A single lysine near the end of the target, a bacterial DUF465 domain-containing protein, stood out at this site: much of a nanobody's CDR3 loop was gathered around it. Every structure and binding outcome here came from prediction, with nothing measured.

The target: MQFLDETERIVAESLLSSDENFKKIYNEHIEIDKLLNKYSTKPFLTPEEQKAIKELKLKKLYGNDIMKKIVREKIAVK

The starting nanobody: QVQLQESGGGLVQAGGSLRLSCAASGSTFSINAVGWYRQAPGKEREFVAAISSSGRTGYADSVKGRFTISRDNAKNTVYLQMNSLKPEDTAVYYCAVLGPGSRGPDYWGQGTQVTVSS

Modelled complex:
């Protein structure tokens, strides 16, 4: 999780083992990365594939933002 | 469901050391991150350090290099070794479980007073 700092990664590691909702968000993030990697190895991309890549990158950024928010809120004092 | 008890606080001169302990009862301690927080008089409670279930550690900038967090999961205990203490470290220190619950730490200890005299 390169988008998190050292302390944030500590909390994220714990939530992956103890919070099913956080785990679901993380797994979706991992699946997006797999799809993006698959496209990156293709010699040619159709216009539909180019659009799909753009949408996946946006979804990945959104997922990063959600995970970072959850972790920061877990660390914060109420 | 989880009870946390801090110990090891006291009065110490600047430059001195203290070791805090956080003993826990309950089934979720060993699988969760545990944090140390502190609250000085008139200030908001602030993050000090955290340790993951696997032993990864993280620190607030103000304590890096002086404080060391560790855990012994067999004893359900987390420690905070505080070296090179300064008057600004004076606070009530709390341990807390960072579990899957709502916003913020899920369980808090009652706190232990640390007073650093000049």
């Amino acid at each position: 999780m390169q988008f998190l700092d050292e302390t944030e990664r500590i909390v994220a590691e714990s939530l992956l083992s103890s919070d099913e909702n956080f785990k679901k968000i993380y797994n979706e993030h991992i699946e997006i990365d797999k799809l993006l990697n698959k496209y990156s190895t293709k010699p040619f991309l159709t216009p539909e594939e180019q659009k799909a890549i753009k949408e996946l990158k946006l979804k990945k950024l959104y997922g990063n933002d959600i995970m970072k928010k959850i972790v920061r809120e877990k660390i914060a004092v109420k | 469901q989880v009870q946390l008890q801090e110990s090891g606080g006291g009065l110490v001169q600047a430059g001195g050391s203290l070791r805090l302990s956080c003993a826990a009862s309950g089934s979720t301690f060993s699988i969760n991150a545990v944090g140390w927080y502190r609250q000085a008089p008139g200030k908001e409670r602030e993050f000090v350090a955290a340790i993951s279930s696997s032993g990864r550690t993280g620190y607030a900038d103000s304590v890096k290099g002086r404080f060391t967090i560790s855990r012994d999961n067999a004893k359900n205990t987390v420690y905070l070794q505080m070296n090179s203490l300064k008057p600004e470290d004076t606070a009530v220190y709390y341990c807390a479980v960072l579990g899957p619950g709502s916003r913020g730490p899920d369980y808090w200890g009652q706190g232990t007073q640390v007073t650093v005299s000049s």

Numbering runs sequentially along each chain, without an antibody scheme, and all mutations are in the binder.

That lysine was target K74. It formed hydrogen bonds with the CDR3 backbone, a salt bridge with binder D106 and a contact with binder L98. CDR1 and CDR2 lay along a helix near the target's beginning, where binder S52, S54 and R56 converged on target E13. From the nanobody's framework, Y37 and R45 rested against target V77.

## Design 1: L98D+G104Q

Versus the starting nanobody, the L98D+G104Q variant was probably the weaker binder. In CDR3, L98 had leaned on target K74, while the G104 backbone hydrogen-bonded to target E73 and K74. The variant could not be placed reliably. Losing either the hydrophobic leucine or the flexible glycine may have unsettled the loop, and neither mutation was kept.

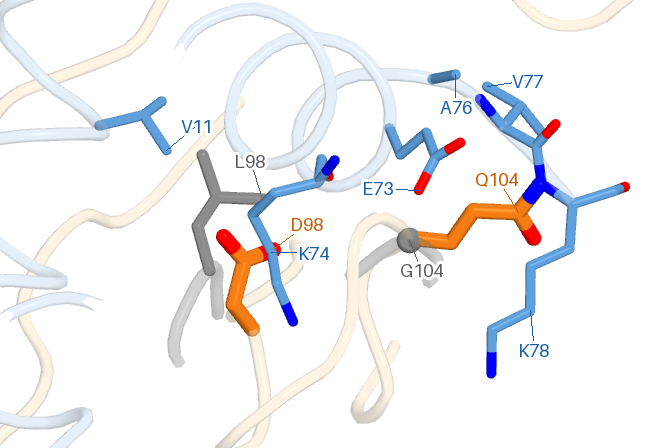
L98D+G104Q laid onto the earlier pose near target V11, E73 and K74, with old side chains gray, new ones orange and target residues blue. Each close-up shows one of several predicted models, with close polar atoms joined by dashes; a bond that most other predictions lack is treated as absent in the text.

## Design 2: G58S+R103P

Versus the starting nanobody, G58S+R103P was predicted to bind better. In CDR2, glycine 58 had only grazed the helix, whereas serine settled against target E6 and T7 and hydrogen-bonded to T7's side chain and backbone. In CDR3, proline 103 gave up most of arginine's contact with target E73, and binder G101 lost its bond to target K74. The serine looked the likelier source of the gain, though it was not tested alone. This became the best design so far.

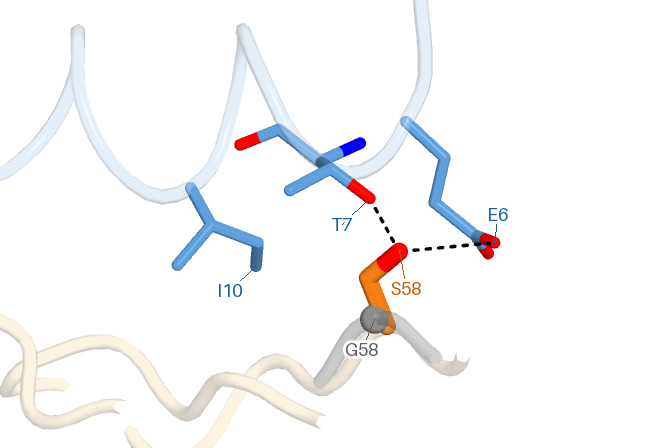
G58S beside target E6, T7 and I10.

## Design 3: T57H

In the modelled complex, T57H was an affinity-neutral change. Threonine and histidine alike only brushed target E6 and I10, suggesting that this CDR2 side chain contributed little. Threonine stayed.

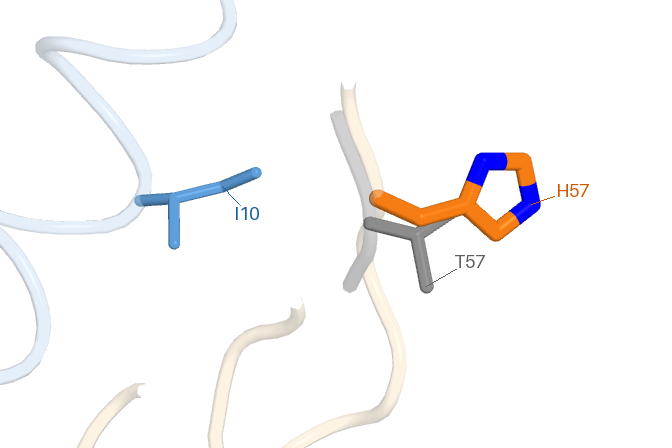
T57H beside target I10.

## Design 4: S58G+P105G

S58G+P105G on this target was a probable impairment, and a large one. It removed the serine hydroxyl that had engaged target T7, along with a CDR3 proline that lightly touched target K74 and A76. No dependable complex emerged. Lost hydrogen bonds and a looser loop could both have contributed, and design 2 stood.

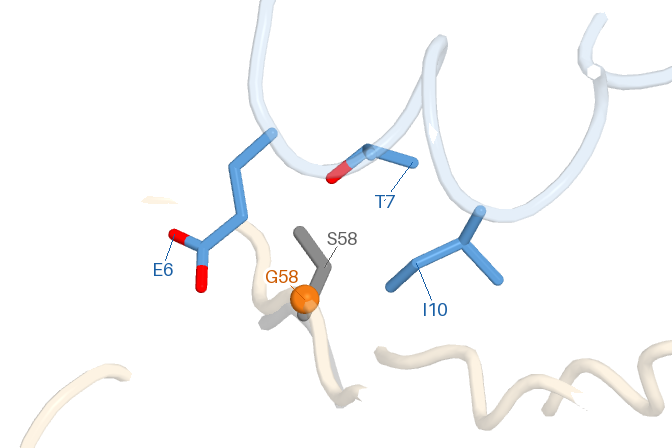
S58G near target E6, T7 and I10.

## Design 5: T57Q+S58H

The predicted effect of T57Q+S58H was much weaker binding. Position 57 had been peripheral, but S58 had fitted closely against target E6 and T7, where a histidine ring may have been too bulky. Without a trustworthy structure that remained a guess, and the pair was dropped.

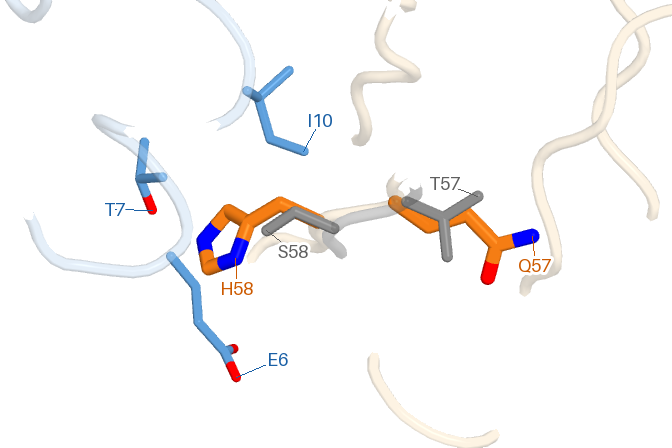
T57Q+S58H near target E6, T7 and I10.

## Design 6: S53Y+S58T

Versus the best design so far, S53Y+S58T was predicted to be much the weaker binder, and was set aside. Tyrosine put a large ring where CDR2's S53 had skimmed target E13 and S14. Threonine preserved the hydroxyl used for target T7 but added a methyl branch. Either might have crowded the helix, though the variant's placement was too uncertain to tell.

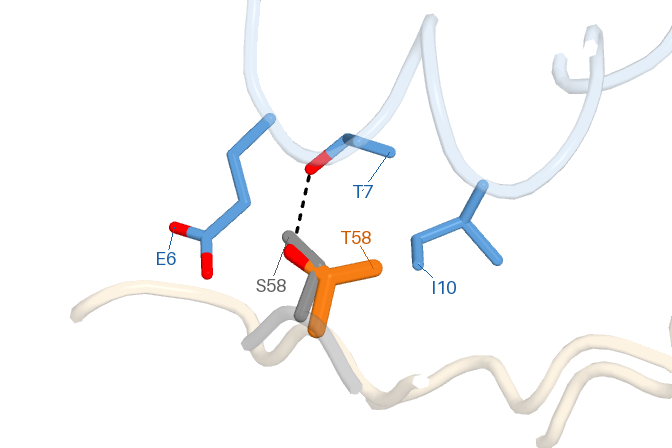
S58T with target E6, T7 and I10.

## Design 7: N32L+S54R+T57H

Versus the best design so far, N32L+S54R+T57H was computed to bind better. Arginine 54 replaced a hydrogen bond to target E13 with a salt bridge, a natural match for that carboxylate. CDR1's position 32 stayed in faint contact with target S14 and S18, and position 57 remained marginal.

Elsewhere, binder L98 gained a backbone hydrogen bond to target S14 and left target K74, while binder S52 lost its bond to target E13 and S58 its bond to the target T7 backbone. Since T57H alone had been neutral, the gain plausibly came from one or both of the others. All three were carried forward.

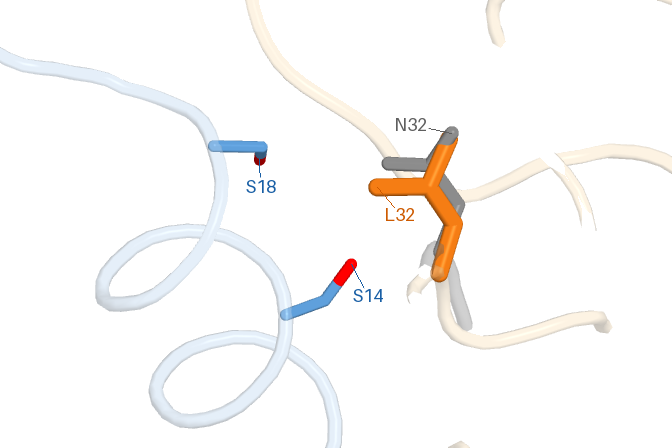
N32L beside target S14 and S18.

## Design 8: H57T+S58G+L98I

In the modelled complex, H57T+S58G+L98I was a strongly affinity-reducing change. Position 57 hardly altered its contacts. Isoleucine 98 retained leucine's interactions with target V11 and S14 and also reached K74. Glycine 58, however, lost the close fit to target E6 and T7 and the hydrogen bond to T7, making it the leading suspect. Design 7 remained the base.

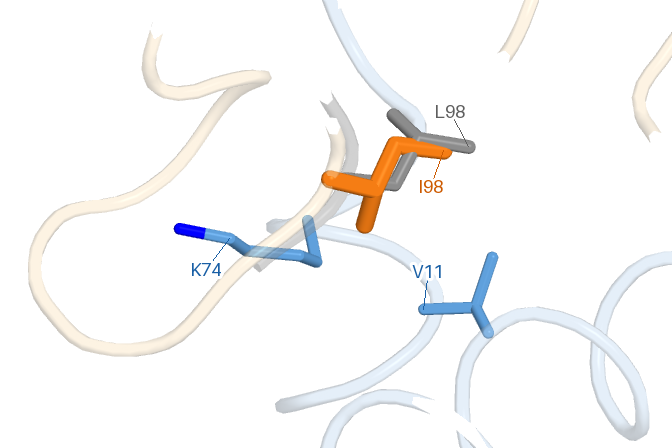
L98I with target V11 and K74.

## Design 9: S52V+G99V

S52V+G99V on this target was a probable impairment, by a wide margin. In CDR2, S52 had rested on target I10, and in CDR3 the G99 backbone had bonded to target K74. Branched valines may have been hard to accommodate at such close quarters, but no reliable arrangement was found. Neither was kept.

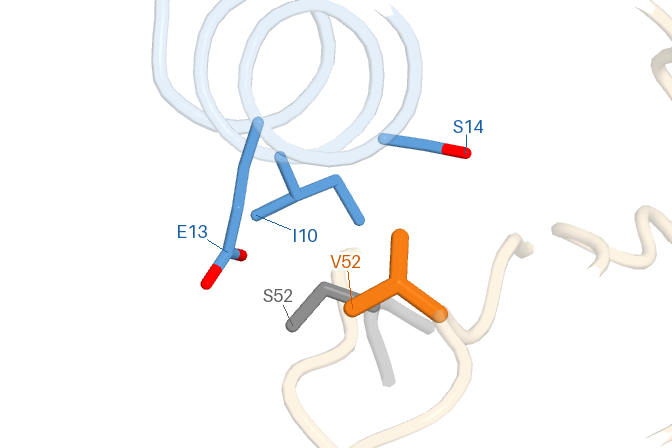
S52V near target I10, E13 and S14.

## Design 10: S52T+P103L

The expected effect of S52T+P103L was far weaker binding, so design 7 stood. Threonine added a branch beside target I10, while leucine removed a proline's backbone constraint at the fringe of target E73. The complex was poorly defined, leaving crowding and altered loop shape as possibilities.

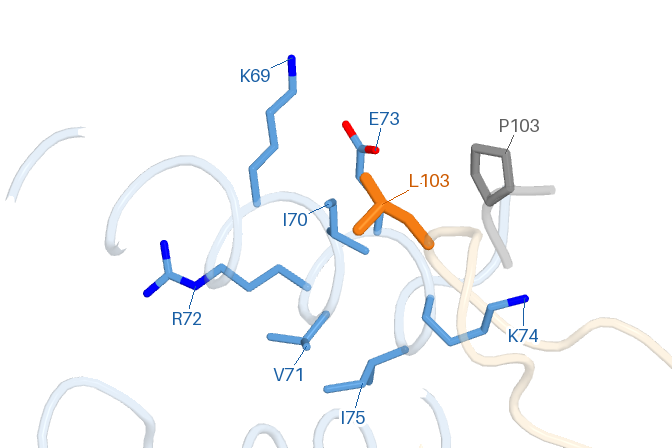
P103L laid onto the earlier pose, alongside target K69 through I75.

## Design 11: S52D+L98V

Versus the best design so far, S52D+L98V was predicted to be a far weaker binder. Aspartate brought a charge to a position facing hydrophobic target I10, and valine shortened the side chain that had reached target V11. Both seemed poor matches, although there was no credible structure to check. The pair was discarded.

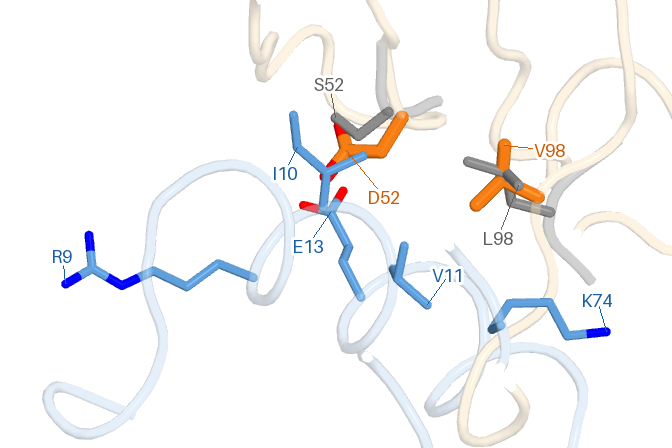
S52D+L98V laid onto the earlier pose near target I10, V11, E13 and K74.

## Design 12: D106N

Versus the best design so far, D106N was predicted to bind better. This CDR3 position traded its salt bridge with target K74 for a neutral hydrogen bond, and binder L98 regained contact with that lysine. An amide costs less to strip of water than a carboxylate, which may have mattered beside a lysine already well supplied with backbone partners. D106N was carried forward.

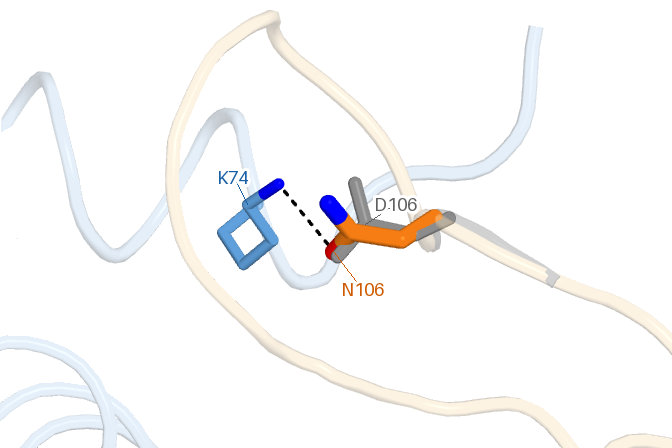
D106N beside target K74.

## Design 13: L32D

In the modelled complex, L32D was an affinity-reducing change. Both side chains only skirted target S14 and S18, but other contacts suffered: binder I31 lost its backbone bond to target S17, and binder L98 lost its hold on target V11 and S14. The new charge may have shifted the loops on the helix. Leucine stayed.

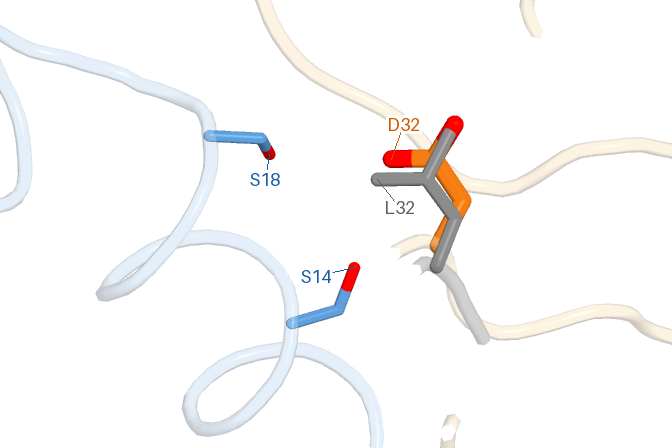
L32D near target S14 and S18.

## Design 14: S53D+R54K+G101A

S53D+R54K+G101A on this target was probably a severe impairment. Aspartate 53 pressed against target S14 but sat close to the like charge of target E13. Lysine 54 preserved contact with E13, and alanine 101 kept a backbone bond to target D19. Binder I31 and L98 lost the same contacts as in design 13. Repulsion was the most plausible cause, though it was not isolated, and design 12 stood.

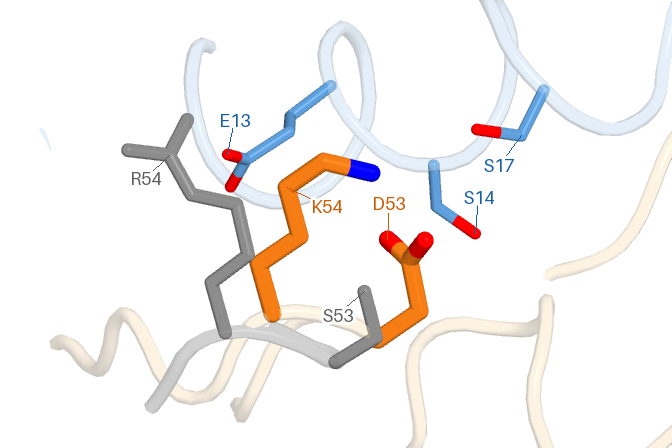
S53D+R54K near target E13, S14 and S17.

## Design 15: S52G+S102N

The predicted effect of S52G+S102N was neither stronger nor weaker binding. In design 12, S52 lay against target I10 and again hydrogen-bonded to target E13, and glycine largely gave up both interactions. Asparagine 102 kept the backbone bond to target K74. The contacts did not explain why the loss cost nothing, and the pair was not adopted.

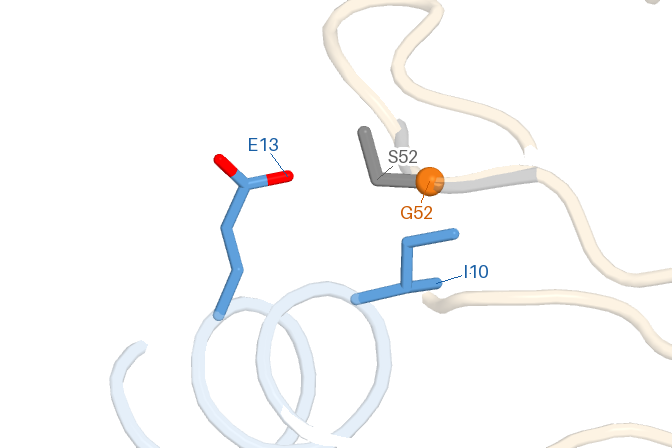
S52G beside target I10 and E13.

## Design 16: R56N+H57A+S58G

Versus the best design so far, R56N+H57A+S58G was probably the weaker binder. Despite lying near positive target R9, binder R56 had stretched across target I10 and formed salt bridges with E6 and E13. Asparagine offered only a hydrogen bond to E13. Position 57 stayed peripheral, and glycine 58 again lost the bond to target T7. Gains elsewhere, including a salt bridge from binder R54 to target E13, apparently fell short, and nothing was kept.

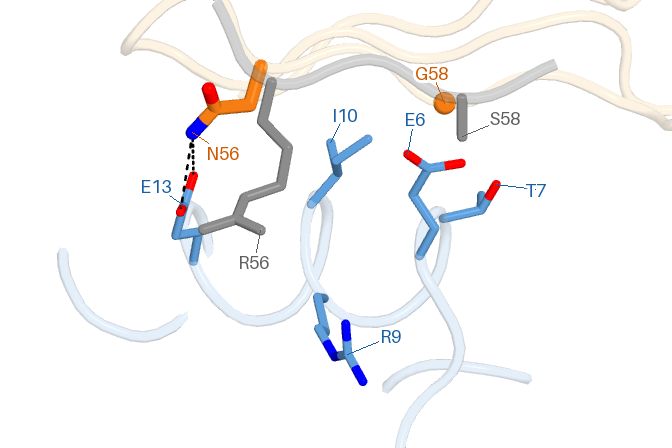
R56N+S58G with target E6, T7, R9, I10 and E13.

## Design 17: N106L

Versus the best design so far, N106L was computed to bind worse. Leucine lost the hydrogen bond to target K74 and found no lasting contact of its own. Binder L98 also slipped from target V11 and K74, and binder G101 from target D19. Being uncharged was evidently not enough, and the polar asparagine stayed.

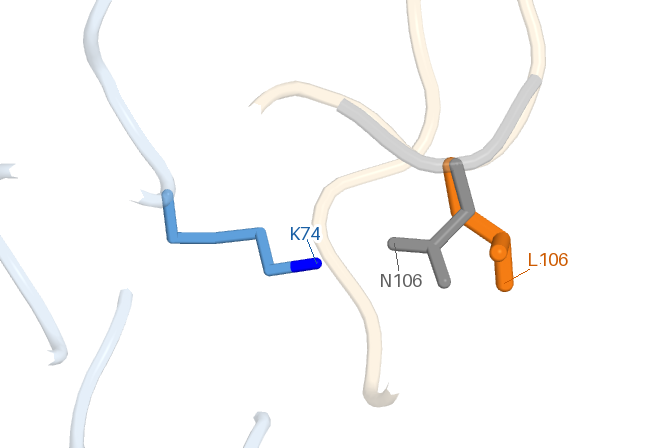
N106L near target K74.

## Design 18: S52T+R56H

In the modelled complex, S52T+R56H was an affinity-reducing change. Threonine still touched target I10 but no longer bonded to target E13, and histidine replaced arginine's salt bridges with a hydrogen bond to E13. Binder I31 and L98 also lost contacts along the helix. As in design 16, arginine's reach and charge may have been missed, though threonine could have shared the blame. Neither was retained.

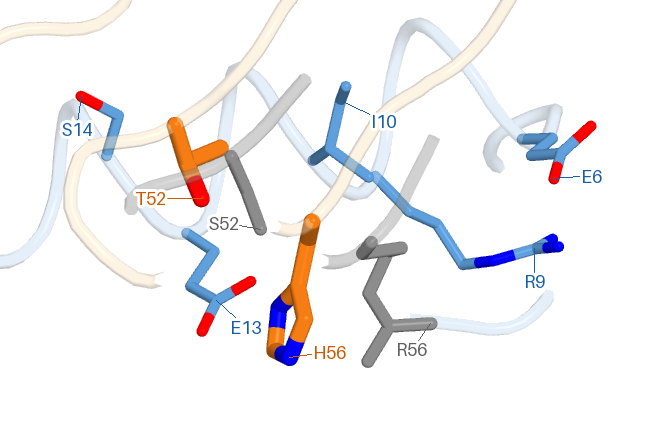
S52T+R56H with target E6, R9, I10, E13 and S14.

## Design 19: G104W

G104W on this target was a probable impairment, and a major one. Glycine had bonded backbone to backbone with target E73 and also engaged target K74, whereas the tryptophan variant had no convincing placement. So close an approach of the main chains likely left no room for a large ring. Glycine stayed.

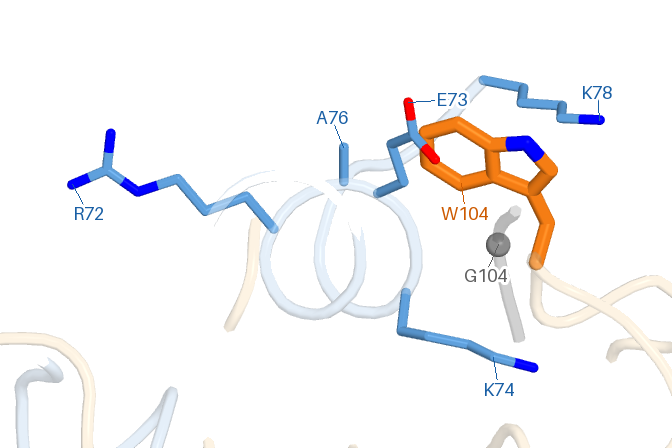
G104W near target R72, E73, K74, A76 and K78.

## What the predictions favored

Design 12 was the best overall, carrying N32L+S54R+T57H+G58S+R103P+D106N. It was predicted to bind far better than the starting nanobody, with moderate confidence in its modelled interface.

Its sequence: QVQLQESGGGLVQAGGSLRLSCAASGSTFSILAVGWYRQAPGKEREFVAAISSRGRHSYADSVKGRFTISRDNAKNTVYLQMNSLKPEDTAVYYCAVLGPGSPGPNYWGQGTQVTVSS

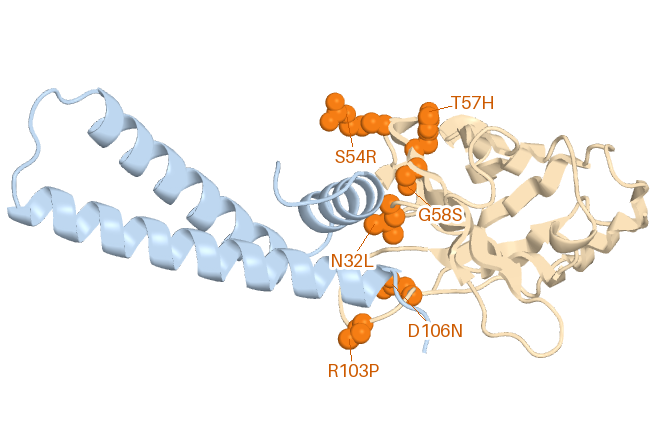
The whole final complex, with the target pale blue, the binder pale orange and side chains that differ from the start as orange spheres.

Along the target's early helix, the predictions favored a small hydroxyl at binder position 58 to meet target T7. Every design that replaced this serine fared worse, though always with other mutations present. They also favored arginine at binder 54 and 56, facing the acidic patch of target E6 and E13, and a small residue, serine or glycine, at binder 52 beside target I10. Designs with aspartate at binder 32, 52, 53 or 98 all fell back, although only L32D was tested alone.

Around target K74, the predictions favored a close-fitting CDR3 backbone with glycine at 104, leucine at 98 spanning target V11 and K74, and a neutral hydrogen-bonding side chain, asparagine, at 106. They argued against bulk at binder 104, a purely hydrophobic residue at binder 106, and added negative charge near target E13.